# A nanobody against Aquifex aeolicus holo-[acyl-carrier-protein] synthase

The surface that this nanobody covered on Aquifex aeolicus holo-[acyl-carrier-protein] synthase was mostly helical, with aromatic side chains lying among arginines and lysines. All structures and changes in binding described here came from computation, not experiment.

Target sequence: MIGVDIVKNERIKDALERFGDKFLDRIYTKRELEYCYAHCDFLPCLAARWAGKEAVLKAFYTEFKIFLRFKEIEILGNRGRPPTVVINREGVEEILKNYEVIVSLSHERDYSVAVAYIKKKS

Starting nanobody: EVQLVESGGGLVQPGRSLTLSCAASGFRVDLYTFGWYRQAPGKQRELVAAINILSTLYADSVKGRFTISRDNAKNSIYLQMNSLRPEDTALYYCAADNEDPSDQDYWGQGTQVTVSS

In silico complex, binder last:
Amino acid sequence: MIGVDIVKNERIKDALERFGDKFLDRIYTKRELEYCYAHCDFLPCLAARWAGKEAVLKAFYTEFKIFLRFKEIEILGNRGRPPTVVINREGVEEILKNYEVIVSLSHERDYSVAVAYIKKKS
Amino acid sequence: EVQLVESGGGLVQPGRSLTLSCAASGFRVDLYTFGWYRQAPGKQRELVAAINILSTLYADSVKGRFTISRDNAKNSIYLQMNSLRPEDTALYYCAADNEDPSDQDYWGQGTQVTVSS
Repeated sequence: MIGVDIVKNERIKDALERFGDKFLDRIYTKRELEYCYAHCDFLPCLAARWAGKEAVLKAFYTEFKIFLRFKEIEILGNRGRPPTVVINREGVEEILKNYEVIVSLSHERDYSVAVAYIKKKS
Repeated sequence: EVQLVESGGGLVQPGRSLTLSCAASGFRVDLYTFGWYRQAPGKQRELVAAINILSTLYADSVKGRFTISRDNAKNSIYLQMNSLRPEDTALYYCAADNEDPSDQDYWGQGTQVTVSS
């Protein structure tokens, strides 16, 4: 199953300006925030993870009819490698034994895009 | 204290429209993720529609017929249901995600929608 999402980085900036830390605390994990704010270009990093979480959420719902929360989807950056997706949800352990959730992120100054791919393990 | 109160359910003929309302207290409807769920007799509860800060999601069975929206001034979430079918008959619930993912979501008590031919 494939999910895709594109978000204008300015929409993330607007949410930050309107809600401050409440927005960050509801959407991102501590590890995601630590990674993004360690970079001078943190806004595209946050927007890319938003897009990643949306893409995973859509793909996971389409495949399994399970609606994940944003904080249950953790997208961990690895330097020079694709990011790692961790799903922290009670009751999906059997799914995660049999399926791999893969994400690819990209961004530019104005937009971030993510593709999620749910693949049966062999 | 947090509370979700659904209203607007009723008995309607197929093809008609109905608007459900969810009045929220103790939450900001423009910050939390809200969902409309439904449960028909003998069936599992299912997601109908969800709304977060930036986007919406719909179940395939309702796409093009139902619209989720929010009104920040009234702190309320709505479900506009058009072209109703007998298969839409269910108890409809409003839910908000908890700030702590290890805690249960917040749920309303539900409002009954019956589509009778």

Residues are numbered sequentially along each chain, not by an antibody scheme. Each round mutated the working design, meaning the best binder so far.

## The three CDR loops across the target's face

Round 1 tried Leu54→Gln/Asp97→Tyr/Glu99→Trp/Asp105→Glu. Binder Leu54 had rested on target Arg11 and Trp50, the aspartates had formed salt bridges with target Arg26 and Arg69, respectively, and Glu99 had made only glancing contact. With these mutations applied, binding was expected to weaken greatly. The complex could not be modelled reliably, leaving the cause unknown.

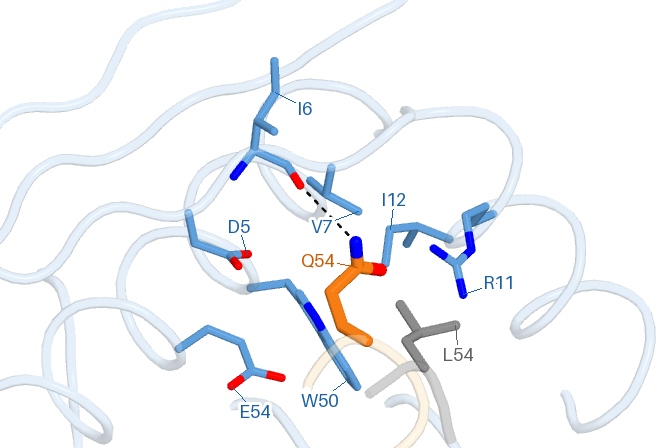
Leu54→Gln near target Arg11 and Trp50, with the old side chain gray, the new one orange and target residues blue. Throughout, dashed lines are the polar contacts of just the one model drawn; the description keeps to bonds found in a majority of the models.

Round 2 tested Ala50→Lys/Asn52→Leu/Asn98→Gln/Gln104→Asp. Binder Ala50 had touched target Phe67, Asn52 had met target Trp50 and hydrogen-bonded to Glu54, and the other two had grazed the surface. This variant's binding was computed to be weaker than the working design's. Leu52 lay against target Glu54 without a hydrogen bond, and Lys50 put a charge beside target Phe67. Either mismatch could have contributed.

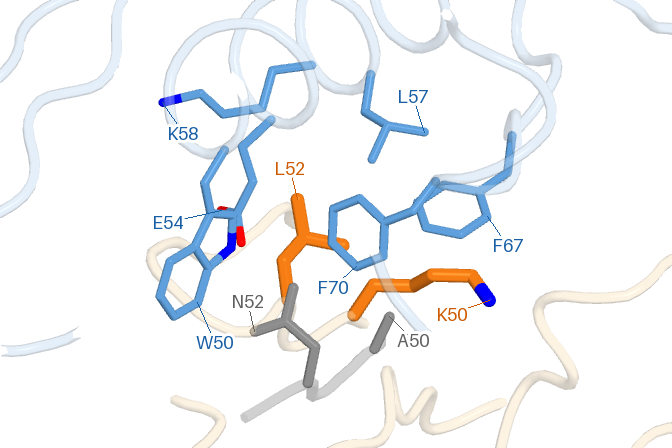
Asn52→Leu and Ala50→Lys near target Trp50, Glu54 and Phe67.

In round 3, Asp30→Tyr replaced a CDR1 residue that had paired with target Arg18 and touched Phe19. Introducing it lowered predicted affinity. The tyrosine still reached target Phe19 and hydrogen-bonded to Lys22, but this apparently did not repay the lost salt bridge on so basic a patch.

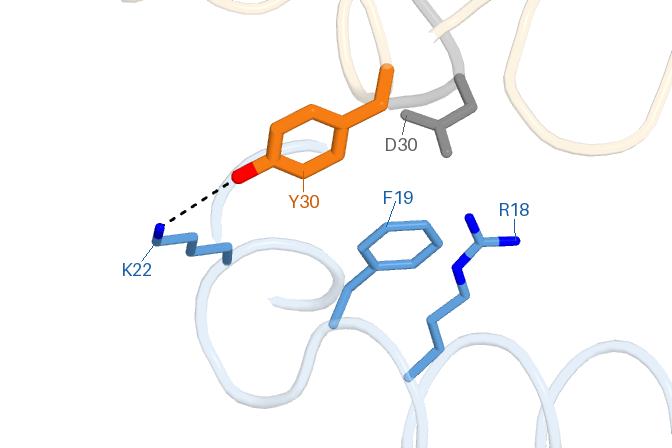
Asp30→Tyr beside target Arg18, Phe19 and Lys22.

Round 4 combined Asn52→Ile/Ser55→His/Asn98→Asp/Pro101→Gln. Binder Asn52 and Ser55 had both hydrogen-bonded to target Glu54, while Pro101 had engaged target Arg69 and Asn98 had skimmed it. The computed verdict was a large loss in affinity. No dependable structure emerged, so disruption around target Glu54 was only one possible explanation.

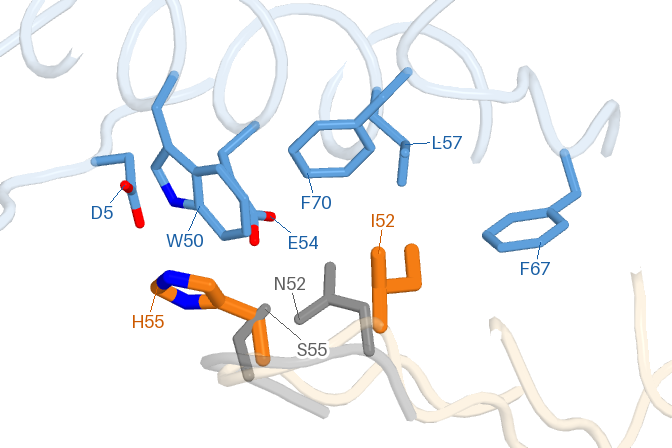
Asn52→Ile and Ser55→His around target Trp50 and Glu54.

Round 5 made Tyr32→Asn, removing a CDR1 ring that had lain against target Arg26. Calculations indicated that this slightly disfavored complex formation. The asparagine hydrogen-bonded to the same arginine, perhaps an incomplete substitute for the broad contact of an aromatic face.

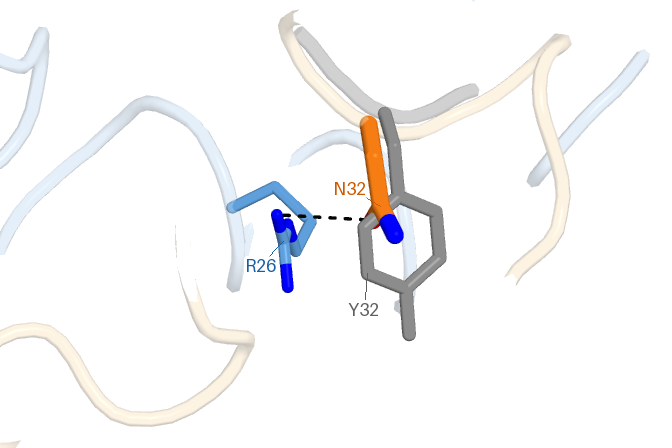
Tyr32→Asn beside target Arg26.

Round 6 built Arg28→Thr/Ile53→Pro/Glu99→Pro/Gln104→Glu from the working design. Binder Arg28 had touched target Phe19 near Arg18, Ile53 had touched target Phe23, and the other two had made marginal contact. The variant was predicted to be much the weaker binder. Pro99 settled against target Arg26, but positions 28 and 53 largely disengaged, and binder Asp30 lost its salt bridge. Those losses plausibly dominated, though no single mutation could be blamed.

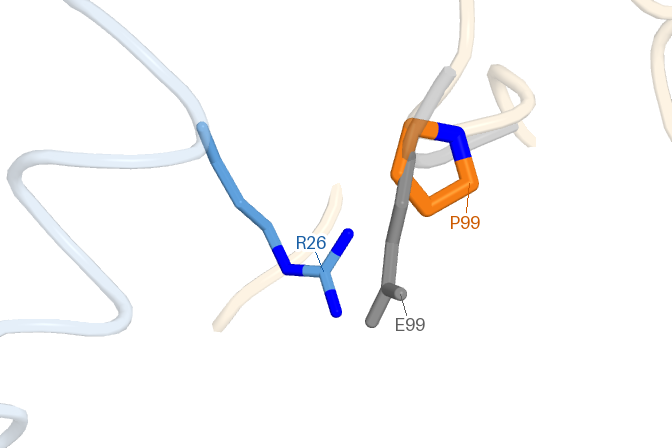
Glu99→Pro beside target Arg26.

Round 7 tried Tyr32→Arg, again replacing the ring on target Arg26. With this mutation, the association was expected to weaken. Two positive charges now sat together and probably repelled each other, and binder Asp30 and Asn52 lost their polar bonds to the target. The starting nanobody remained the working design.

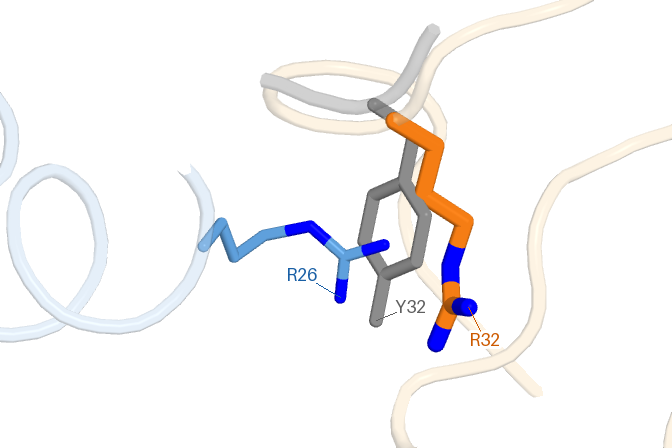
Tyr32→Arg beside target Arg26.

## CDR2 beside target Trp50

Round 8 tested Leu54→Phe, where the leucine had touched target Arg11 and Trp50 and shared a backbone hydrogen bond with Arg11. Modelled binding was stronger than that of the working design, and the mutation was carried forward. Phenylalanine kept those contacts and also reached target Val7 and Ile12, suggesting that the larger ring covered this hydrophobic patch more fully.

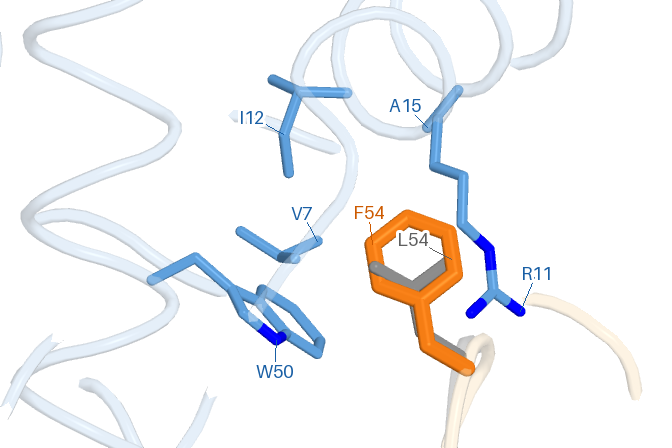
Leu54→Phe among target Val7, Arg11, Ile12 and Trp50.

## CDR3 along target Arg26 and Arg69

In round 9, Asp105→Asn removed the charge from a salt-bridge partner of target Arg69. Introducing it left predicted affinity about the same, and it was not kept. The asparagine hydrogen-bonded to that arginine, while binder Asp97 moved its salt bridge from target Arg26 to Arg69, possibly compensating.

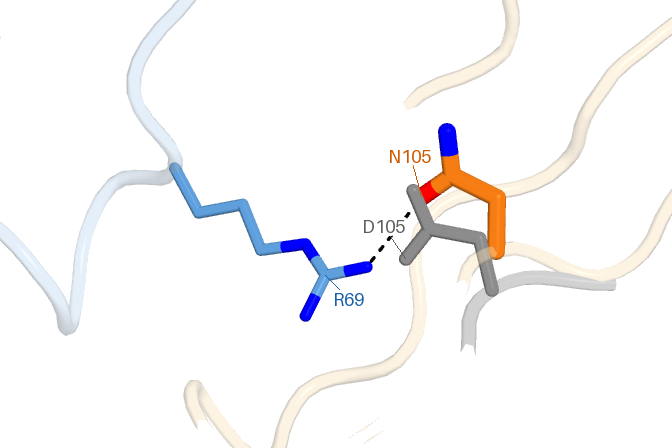
Asp105→Asn beside target Arg69.

Round 10 combined Glu99→Pro/Pro101→Val/Asp103→Lys/Asp105→Asn. Binder Glu99 had sat near the like charge of target Asp25. Pro101 and Asp103 had made backbone hydrogen bonds with target Arg69, and Asp105 a salt bridge. The prediction read as a gain in affinity, and all four entered the working design.

Pro99 now rested on target Arg26, both backbone bonds survived, and Asn105 lay against target Arg69 and hydrogen-bonded to it. Relief of repulsion near target Asp25 may have helped, but the gain belonged to the set. Pro99 had also appeared, with different companions, in the poorly performing round 6 variant.

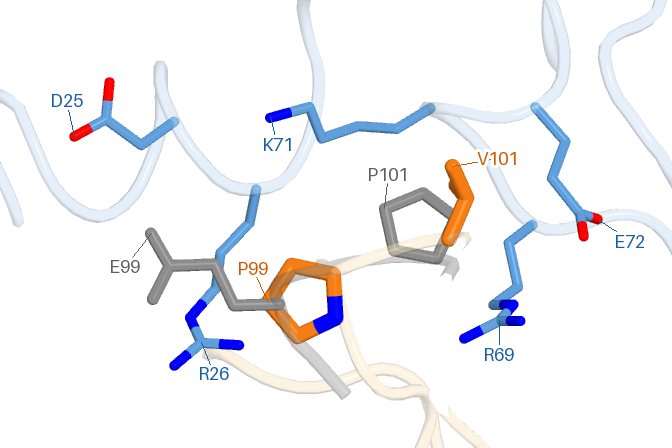
Pro101→Val and Glu99→Pro near target Asp25, Arg26, Arg69 and Lys71.

Round 11 made the reversion Val101→Pro. The valine had touched target Lys71 and Glu72 and shared a backbone hydrogen bond with Arg69. Calculations indicated a roughly neutral effect on complex formation, so valine stayed. Proline preserved the bond and the contact with target Lys71, which suggested that valine was not essential to the preceding gain.

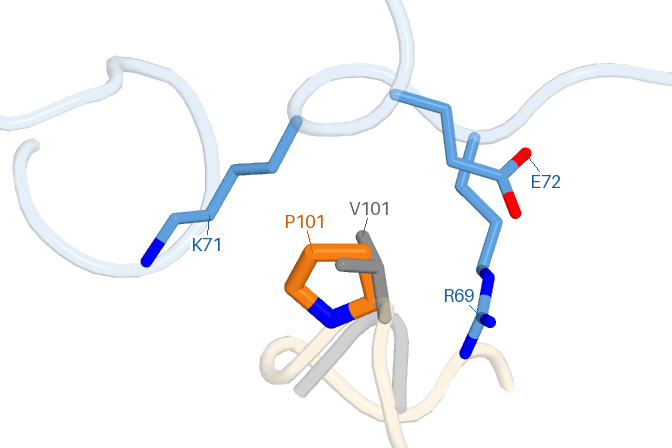
Val101→Pro beside target Arg69, Lys71 and Glu72.

Round 12 built Gln104→Glu at a position that had made no consistent target contact. The variant was predicted to be a slightly stronger binder and became the working design. The glutamate only brushed target Arg69. Longer-range charge attraction was conceivable, but direct contacts did not explain the gain.

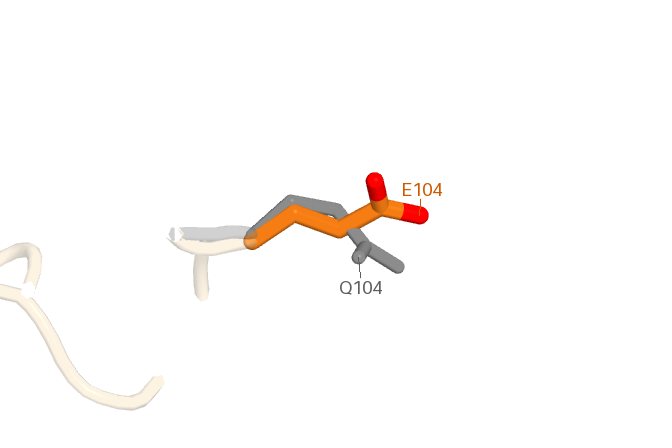
Gln104→Glu, with no target residue near enough to be drawn.

## Aromatic contacts and the loop around target Arg69

Round 13 applied Phe54→Leu to the ring that had spanned target Val7, Arg11, Ile12 and Trp50. Binding was expected to persist essentially unchanged, and phenylalanine stayed. Leucine gave up target Val7 and Ile12 without an evident penalty. The contacts did not explain the contrast with round 8, although the ring's advantage may have depended on the rest of the binder, whose CDR3 had since changed.

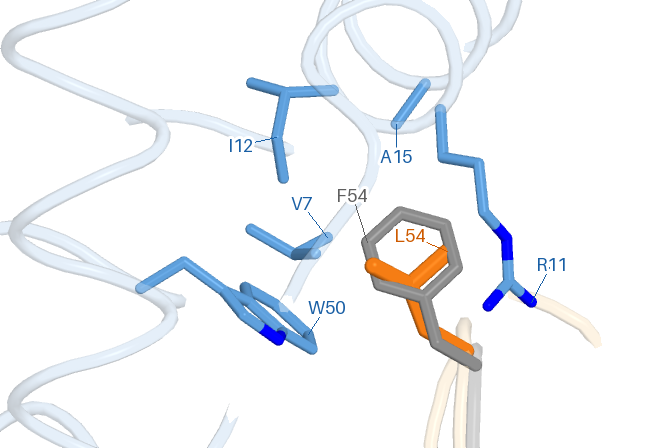
Phe54→Leu among target Val7, Arg11, Ile12 and Trp50.

Round 14 tested Tyr32→Trp/Phe34→Leu/Lys103→Glu/Asn105→Asp. Binder Tyr32 had lain on target Arg26, Phe34 had lacked a lasting contact, and Lys103 and Asn105 had hydrogen-bonded with target Arg69. Computed binding was on par with that of the working design, which was retained. Trp32 still covered target Arg26, Glu103 kept the backbone bond, and Asp105 restored a salt bridge. The main interactions seemed to be preserved, though opposing effects could have cancelled.

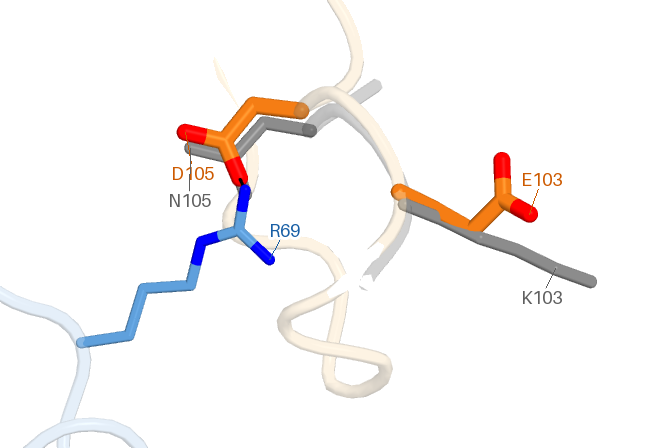
Asn105→Asp and Lys103→Glu beside target Arg69.

Round 15 retried Val101→Pro, now with binder Glu104 present. The valine had again contacted target Arg69, Lys71 and Glu72. Introducing proline kept predicted affinity about level, and it was not adopted. All of those contacts remained, consistent with the backbone hydrogen bond mattering more than the choice between these side chains.

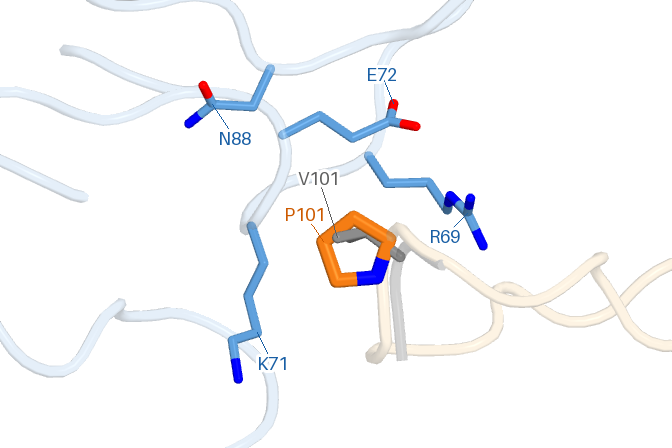
Val101→Pro near target Arg69, Lys71, Glu72 and Asn88.

Round 16 made Tyr32→Phe, deleting the hydroxyl from the ring against target Arg26. The prediction pointed to no real difference, and tyrosine stayed. Phenylalanine lay on the same arginine, implying that the ring supplied most of the useful contact.

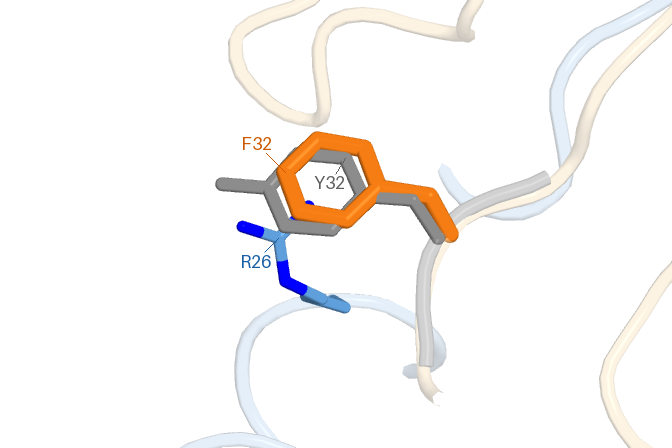
Tyr32→Phe beside target Arg26.

## The whole interface

The best design overall came from round 12 and carried Leu54→Phe/Glu99→Pro/Pro101→Val/Asp103→Lys/Gln104→Glu/Asp105→Asn. It was predicted to bind far better than the starting nanobody, and its interface was modelled with confidence.

Final nanobody: EVQLVESGGGLVQPGRSLTLSCAASGFRVDLYTFGWYRQAPGKQRELVAAINIFSTLYADSVKGRFTISRDNAKNSIYLQMNSLRPEDTALYYCAADNPDVSKENYWGQGTQVTVSS

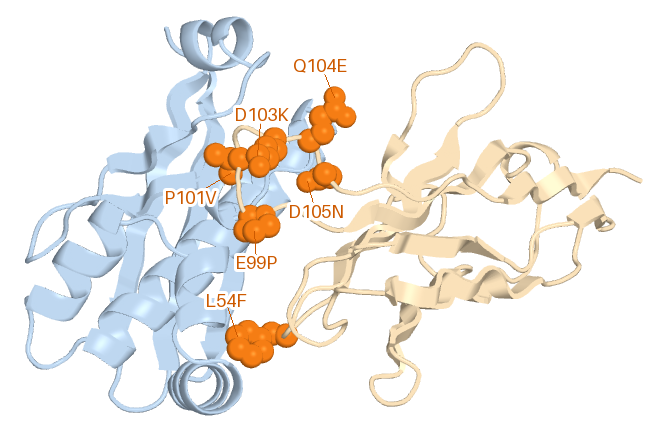
The final complex, with the target pale blue, the binder pale orange and side chains that differ from the start as orange spheres.

In CDR1, the predictions favored aspartate at position 30, facing target Arg18, and an aromatic ring at 32, against target Arg26. Tyrosine and phenylalanine served about equally at 32, and tryptophan was tolerated within a combination. Binder Leu31, never varied, covered target Phe19 and Phe23.

In CDR2, they favored a hydrophobic side chain at 54 beside target Trp50, with phenylalanine ahead of leucine in one background and level in another. Small polar Asn52 and Ser55 supplied hydrogen bonds to target Glu54, although neither was tested alone. Nearby, binder Thr33, Leu47, Ala50 and Leu57 covered the patch formed by target Tyr61 and Phe67.

In CDR3, they favored a loop that kept its backbone hydrogen bonds with target Arg69, with Pro99 against target Arg26 in the best combination. Valine or proline suited position 101, asparagine or aspartate suited 105, and glutamate had a slight edge at 104.

The predictions argued against putting a positive charge next to target Arg26, removing the ring there, or trading away the salt bridge to target Arg18. Less directly, through combined mutations, they also warned against replacing the partners of target Glu54 with hydrophobic side chains.